Designing a minibinder for a CoA-binding domain protein

The target is a CoA-binding domain protein from Alphaproteobacteria, possibly one domain of a longer chain. The site spans helices and adjoining loops, with hydrophobic side chains among charged and polar ones.

Target sequence: MTDQTKTALEQARRIAVVGYSANPARPSHRVAQFLQAAGYDVIAVNPGLAGQIHLGKPAVAQLSDIAGGVDLVDVFRASDAVPAIVDEVLDLDPRPQTLWLQLDITSPATQKAADAGIAVVEDRCTAIEYQRLFGAQRVTP

Starting binder, 66 residues: QRYRFDISNPRNFWDRIEEASRRMTLDEFREFYEEAVEAFEGDDSPFVSFFLFYLEWLVERKARRQ

In silico complex, binder last:
Amino acid sequence: MTDQTKTALEQARRIAVVGYSANPARPSHRVAQFLQAAGYDVIAVNPGLAGQIHLGKPAVAQLSDIAGGVDLVDVFRASDAVPAIVDEVLDLDPRPQTLWLQLDITSPATQKAADAGIAVVEDRCTAIEYQRLFGAQRVTP
Amino acid sequence: QRYRFDISNPRNFWDRIEEASRRMTLDEFREFYEEAVEAFEGDDSPFVSFFLFYLEWLVERKARRQ
């Protein structure tokens, strides 16, 4: 069976973190930092942060504000927000290759994205799966 | 206790953490988390920061499910 999570992480260069938080205690902040340190081009998506510099570049209010699109949309929003995010993703040009929902986030609405040929991952952490697939450094004893 | 966080296979490391979370009681897993915080005191690398965050999140999830 082809590992969809491995393909998504290998092919992605630019990742949008939907629901990025400026609060360092939040998962969306920590995962975004990890992905940037791993070499991804990470864009913060949060209407409340739009125009502020986060991760070395201006945060945007919505996915359509990202010139040139993204390869992977990494979602940290509650499951009931996912249907609107799917509709937003389907309206993008170009569309991302992957829609990824973080831990505890699932929605039947992702079937519409899958039917359109977008790879869907649910209930997984991008940072954990990256490390599981490509390695983690030995942590100090 | 520090050497118990040594990983030689990244897939096995994360699988073992998730398995430990399922197997341990809340009190046991809180102690495990506290040991990790102590073992990595002063290490603010992105990996360690994320790892400690994930352990704390697992503690909170276990507490909600009890």

All structures and outcomes here are computed predictions, untested by experiment. Changed residues belong to the binder, and the partners they touch belong to the target. Each mutant is built from and compared with the current lead, initially the starting binder.

What follows from changing Arg11 to Lys, Pro46 to Lys and Tyr54 to Phe? Arg11 rests against target Arg132, Pro46 grazes Phe34 and Ala37, and Tyr54 contacts Leu103 and Ile128.

Prediction: The modelled interaction gets weaker. The mutant cannot be placed reliably on the target, so contacts offer no explanation.

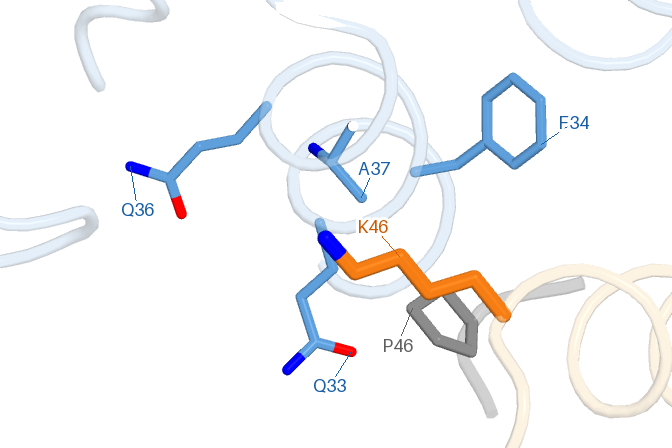
Pro46 to Lys, overlaid on the starting pose, with the old side chain gray, the new one orange and target Gln33, Phe34 and Ala37 blue. Dashes in these pictures mark polar contacts in a single prediction; the discussion ignores those that don't recur across predictions.

Do Tyr3 to Trp, in a loop, and Ala39 to Thr, in helix 2, matter? Neither original residue steadily touches the target.

Prediction: Computed binding is about the same, and both positions stay off the interface.

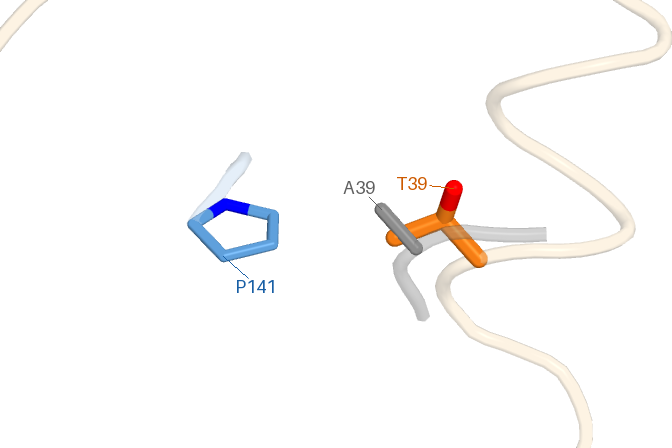
Ala39 to Thr, with target Pro141.

What about Trp14 to Tyr with Glu41 to Ala? Trp14, in helix 1, lies against target Ile128, Gln131 and Arg132, while loop residue Glu41 has no lasting partner.

Prediction: This mutant is predicted to bind better and becomes the current lead. Tyr14 touches Ile128 and Gln131 and adds a hydrogen bond to Gln131. That bond may help, though the two changes are not tested separately.

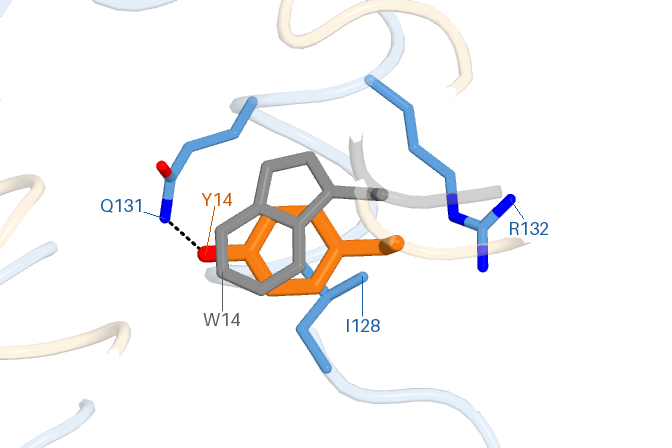
Trp14 to Tyr, with target Ile128, Gln131 and Arg132.

How do Asp15 to Ser, Phe53 to Leu and Arg61 to Glu fare? Asp15 and Arg61 form salt bridges with target Arg132 and Asp104 respectively, and Phe53 contacts Arg26, Pro27 and Arg30.

Prediction: They are computed to be very unfavorable, leaving no dependable pose. Removing both charge pairs and an aromatic ring could all contribute.

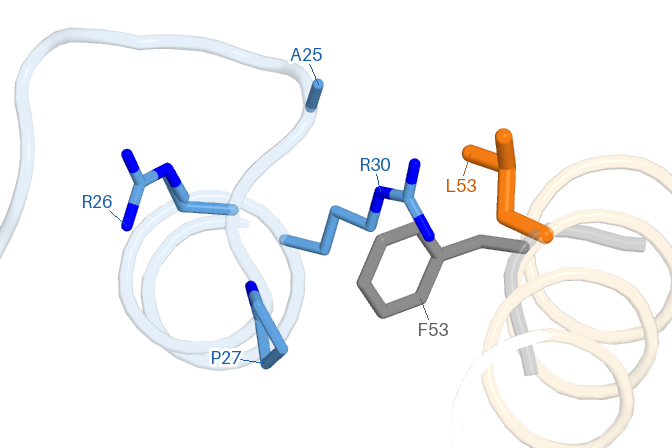
Phe53 to Leu, with target Arg26, Pro27 and Arg30.

What does Phe50 to Val do? This helix 3 ring sits against target Val31, Ala127 and Ile128.

Prediction: The modelled interaction gets much stronger, and the change is kept. The binder shifts, and Val50 retains those partners while adding Arg30 and Phe34. Binder Pro10, Arg11 and Pro46 gain contacts, although Arg61 and Arg65 lose salt bridges to target Asp104. A compact hydrophobic side chain probably seats better here.

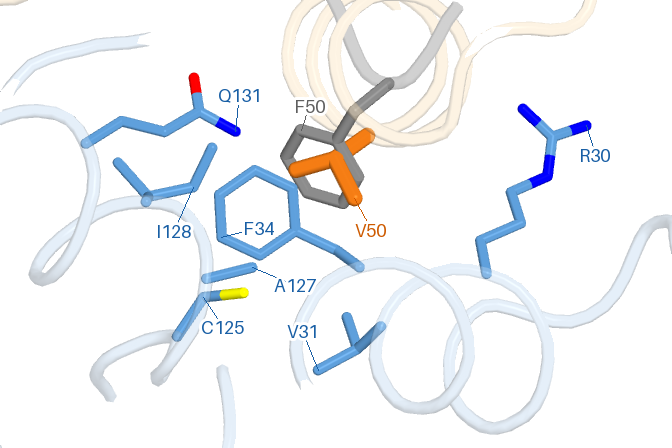
Phe50 to Val, with target Val31, Phe34, Ala127 and Ile128.

What comes of Asp43 to Asn with Leu52 to Arg? Loop residue Asp43 has no steady partner, and Leu52, in helix 3, brushes target Arg30.

Prediction: Predicted binding hardly moves, despite some rearranged contacts elsewhere. Asn43 stays clear of the target, and Arg52 likewise only brushes Arg30.

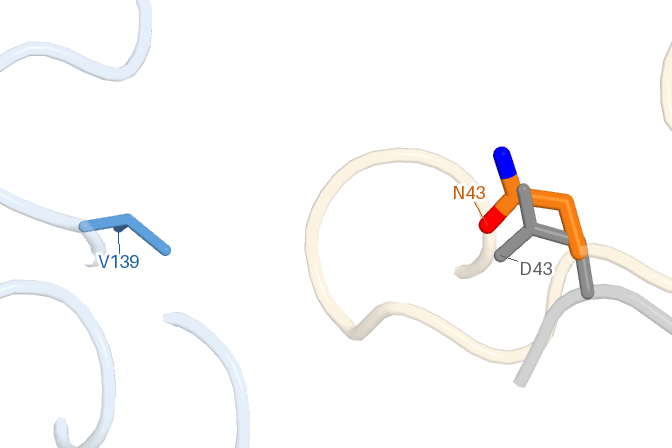
Asp43 to Asn, with target Val139.

How does Tyr14 to Arg affect binding? The tyrosine touches target Ile128 and hydrogen-bonds to Gln131.

Prediction: It is predicted to impair binding severely. Arg14 still reaches Ile128 but brings positive charge near target Arg132, which loses its salt bridges with binder Asp15 and Glu18. Repulsion is the likely cause.

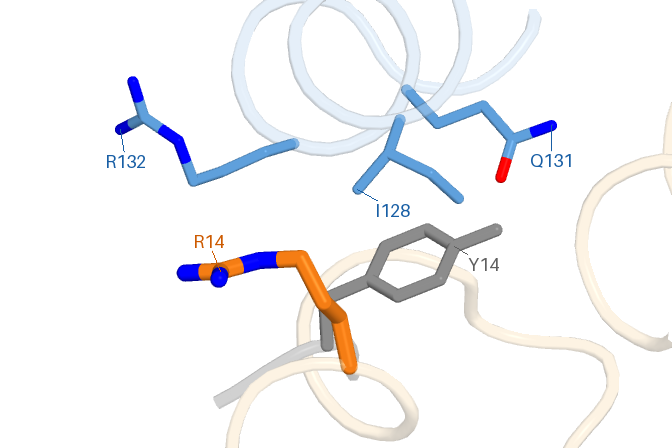
Tyr14 to Arg, with target Ile128, Gln131 and Arg132.

What if Val50 to Ser accompanies Phe53 to Trp? Val50 contacts target Arg30, Val31, Phe34, Ala127 and Ile128, while Phe53 meets Pro27, Arg30 and Leu103.

Prediction: The mutant is predicted to bind worse. Ser50 trades its packing for a hydrogen bond to Gln131, and Trp53 adds Cys125. Lost hydrophobic contact may outweigh these additions, but neither change is isolated.

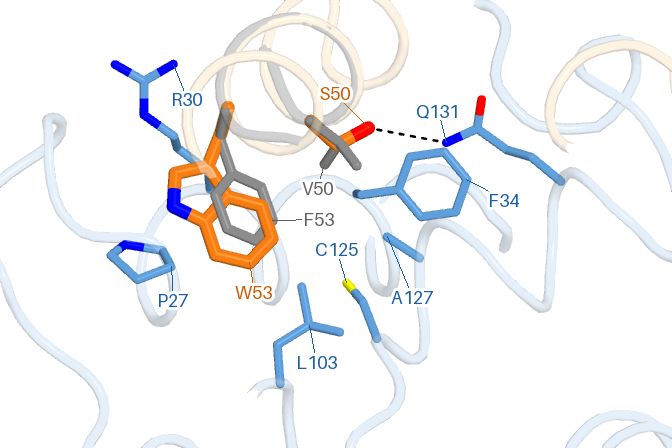
Val50 to Ser and Phe53 to Trp, with target Pro27, Cys125 and Gln131.

Does Arg11 to Asn make a difference? This helix 1 arginine leans on target Arg132.

Prediction: The change is computed to be roughly neutral. Asn11 only skims Arg132, suggesting that the long side chain adds little.

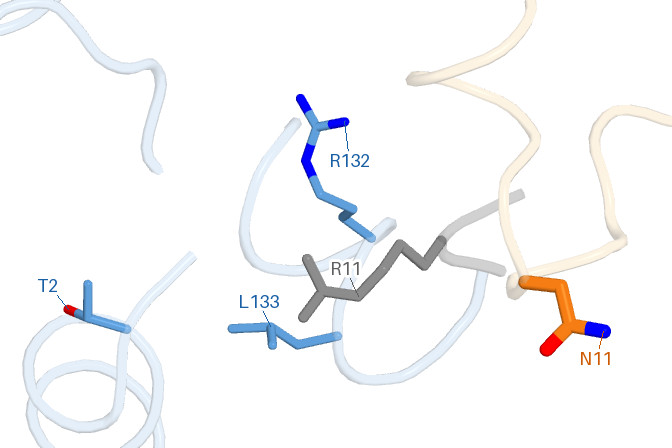
Arg11 to Asn, with target Arg132 and Leu133.

What results from Ile7 to Leu, Phe53 to Tyr and Tyr54 to Trp? Loop residue Ile7 lacks steady contacts, Phe53 touches target Pro27, Arg30 and Leu103, and Tyr54 touches Leu103 and Ile128.

Prediction: Together they are predicted to improve binding, and all three enter the current lead. Tyr53 rests on Pro27 and Leu103, Trp54 rests on Ile128, and binder Tyr14 now reaches Arg132. Larger aromatics may cover this surface better, though no single change can be credited.

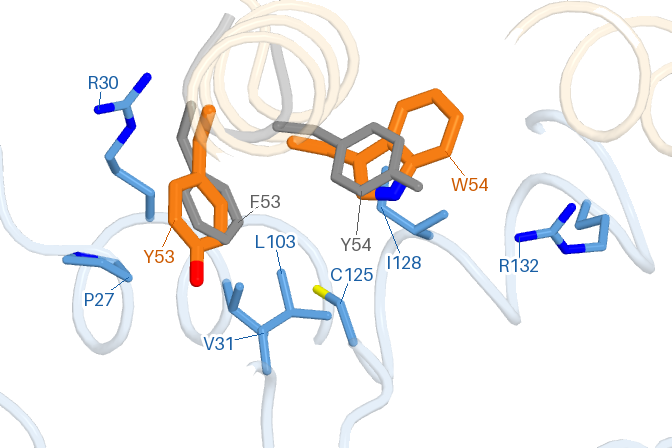
Phe53 to Tyr and Tyr54 to Trp, with target Pro27, Leu103 and Ile128.

How about Met24 to Leu with Phe47 to Glu? Met24 sits in a loop off the interface, and Phe47, in helix 3, contacts target Gln131.

Prediction: The modelled interaction holds about level. Glu47 lies against Phe34 instead, so a ring seems dispensable here.

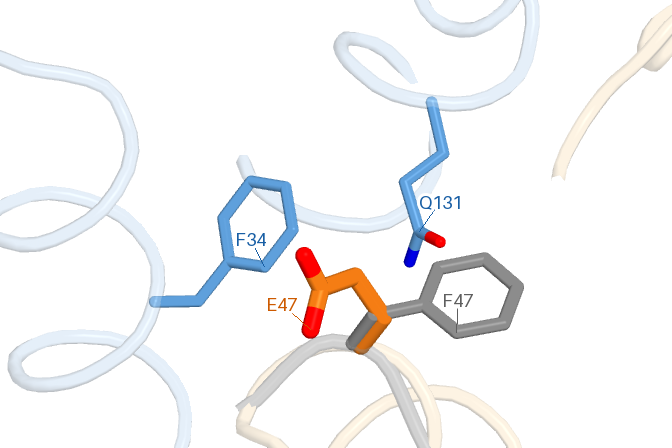
Phe47 to Glu, with target Phe34 and Gln131.

What is the effect of Trp54 to Leu? The tryptophan lies against target Ile128.

Prediction: The change is computed to be unfavorable. Leu54 still touches Ile128, but binder Pro10 and Arg11 lose contacts with Arg132, and Val50 loses Val31. Binder Glu56 gains a salt bridge to Arg30. The broad ring may help hold the binder in position.

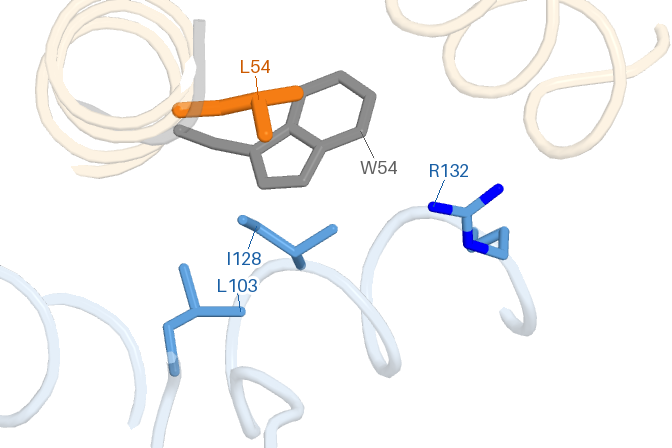
Trp54 to Leu, with target Leu103, Ile128 and Arg132.

What happens with Leu52 to Asp? The leucine makes only glancing contact with target Arg30.

Prediction: This mutant is predicted to bind far worse. Asp52 has no steady partner, and binder Pro10 and Arg11 lose contacts with Arg132. Local contacts do not explain so large an effect. One possibility is that aspartate supports a helix poorly compared with leucine or the tolerated arginine.

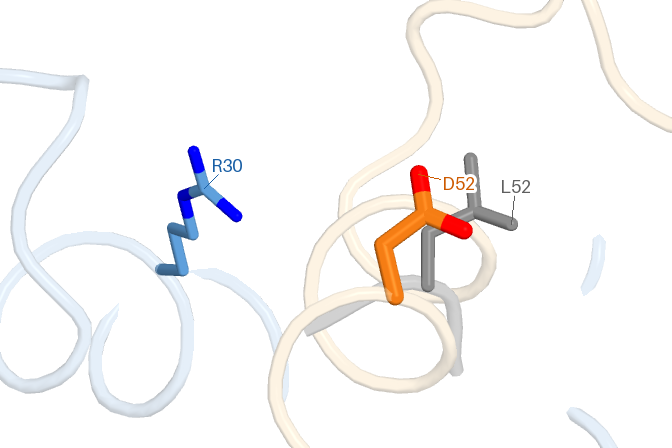
Leu52 to Asp, with target Arg30.

How do Arg11 to Phe and Val50 to Met fare? Arg11 touches target Arg132, their backbones hydrogen-bonded, and Val50 nestles among Val31, Phe34, Ala127 and Ile128.

Prediction: The modelled interaction gets much weaker. The pose shifts, Phe11 disengages, and Met50 exchanges Ile128 for Arg30. Methionine may be too long for a spot that prefers valine to phenylalanine, though Phe11 could share the blame.

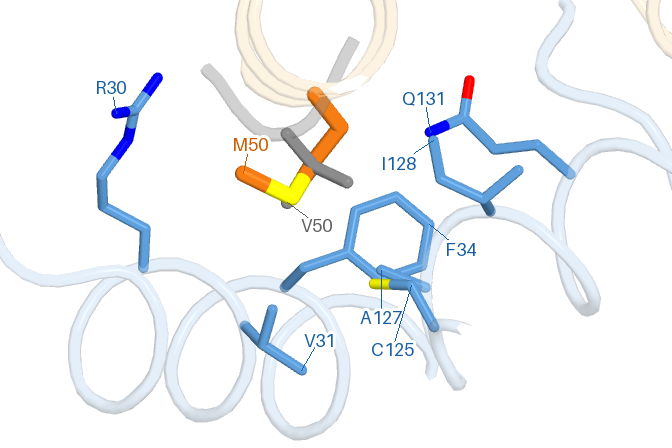
Val50 to Met, with target Arg30, Val31, Phe34 and Ala127.

What do Asp15 to Ala, Phe47 to Glu and Trp54 to Tyr do together? Asp15 pairs with target Arg132, Phe47 touches Gln131, and Trp54 touches Ile128.

Prediction: They are predicted to impair binding. Glu47 meets Phe34 and hydrogen-bonds to Gln137, and Tyr54 contacts Leu103 and Ile128, but Ala15 cannot form a salt bridge. Since Glu47 is tolerated in another mutant, the lost charge pair and smaller ring are likelier causes.

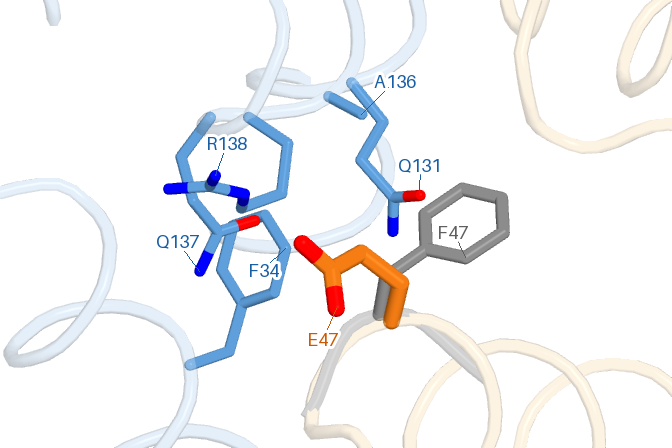
Phe47 to Glu, with target Phe34, Gln131 and Gln137.

What about Asp15 to Tyr, Pro46 to Lys and Trp54 to Val? Asp15 bridges to target Arg132, Pro46 sits against Gln33, Phe34 and Ala37, and Trp54 covers Ile128.

Prediction: The combination is computed to be strongly unfavorable. Tyr15 has no lasting contact, Lys46 loses Ala37, and Val54 keeps Ile128. The missing salt bridge and reduced packing plausibly add up.

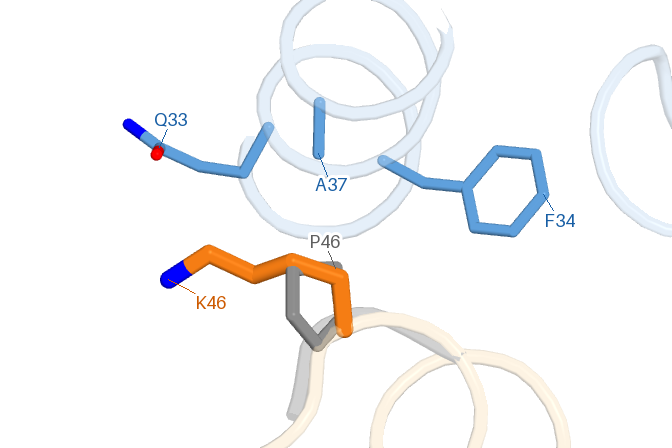
Pro46 to Lys, with target Gln33, Phe34 and Ala37.

What follows from Pro10 to Asn with Phe47 to Tyr? Pro10, in helix 1, contacts target Arg132 and Gly135, and Phe47 contacts Gln131.

Prediction: Computed binding is essentially unchanged. Asn10 only grazes Arg132, while Tyr47 keeps Gln131 and adds Phe34. The effects may be small or may cancel.

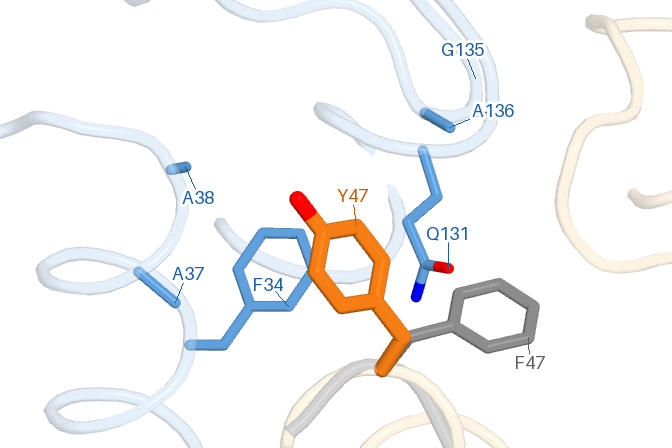
Phe47 to Tyr, with target Phe34 and Gln131.

How do Tyr14 to Lys and Ser49 to Thr affect binding? Tyr14 touches target Ile128 and Arg132 and hydrogen-bonds to Gln131, while Ser49, in helix 3, hydrogen-bonds to Arg30.

Prediction: Much worse binding is predicted. Lys14 gains a salt bridge to Glu129 but loses Gln131 and sits near the positive Arg132. Thr49 keeps the backbone hydrogen bond to Arg30 but loses the side-chain one. Repulsion, as with Arg14, is plausible, though Thr49 may contribute.

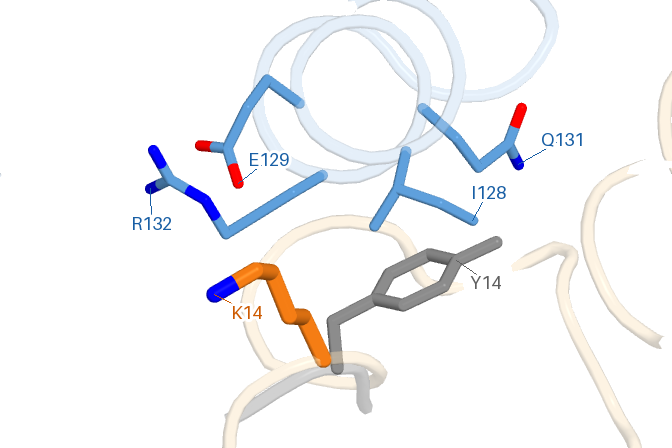
Tyr14 to Lys, with target Ile128, Glu129, Gln131 and Arg132.

The best design carries Ile7 to Leu, Trp14 to Tyr, Glu41 to Ala, Phe50 to Val, Phe53 to Tyr and Tyr54 to Trp. It is predicted to bind far better than the start, with a confidently modelled interface.

Final sequence: QRYRFDLSNPRNFYDRIEEASRRMTLDEFREFYEEAVEAFAGDDSPFVSVFLYWLEWLVERKARRQ

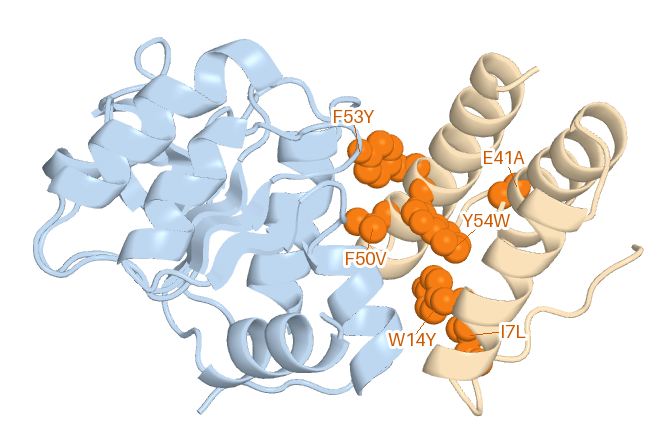
The final complex, with the target pale blue, the binder pale orange and side chains that differ from the start as orange spheres.

The predictions favor a binder that engages this target with two helices. On helix 3, they favor a compact hydrophobic valine at position 50, among target Val31, Phe34, Ala127 and Ile128. Binder aromatics Tyr53, Trp54 and Trp57 cover target Pro27, Leu103 and Ile128. Around them, binder Pro46 rests against Phe34, Ser49 hydrogen-bonds to Arg30, and Arg64 pairs with Asp104. On helix 1, they favor an uncharged aromatic at position 14 that can hydrogen-bond to target Gln131, and acidic residues at 15 and 18 facing target Arg132.

Binder positions 10, 11 and 47 tolerate some variation. The predictions argue most clearly against positive charge at 14, a bulky ring at 50, aspartate at 52 and a smaller aliphatic side chain at 54. Serine or methionine at 50 and loss of the acid at 15 also look unfavorable, though that evidence comes only from combined changes.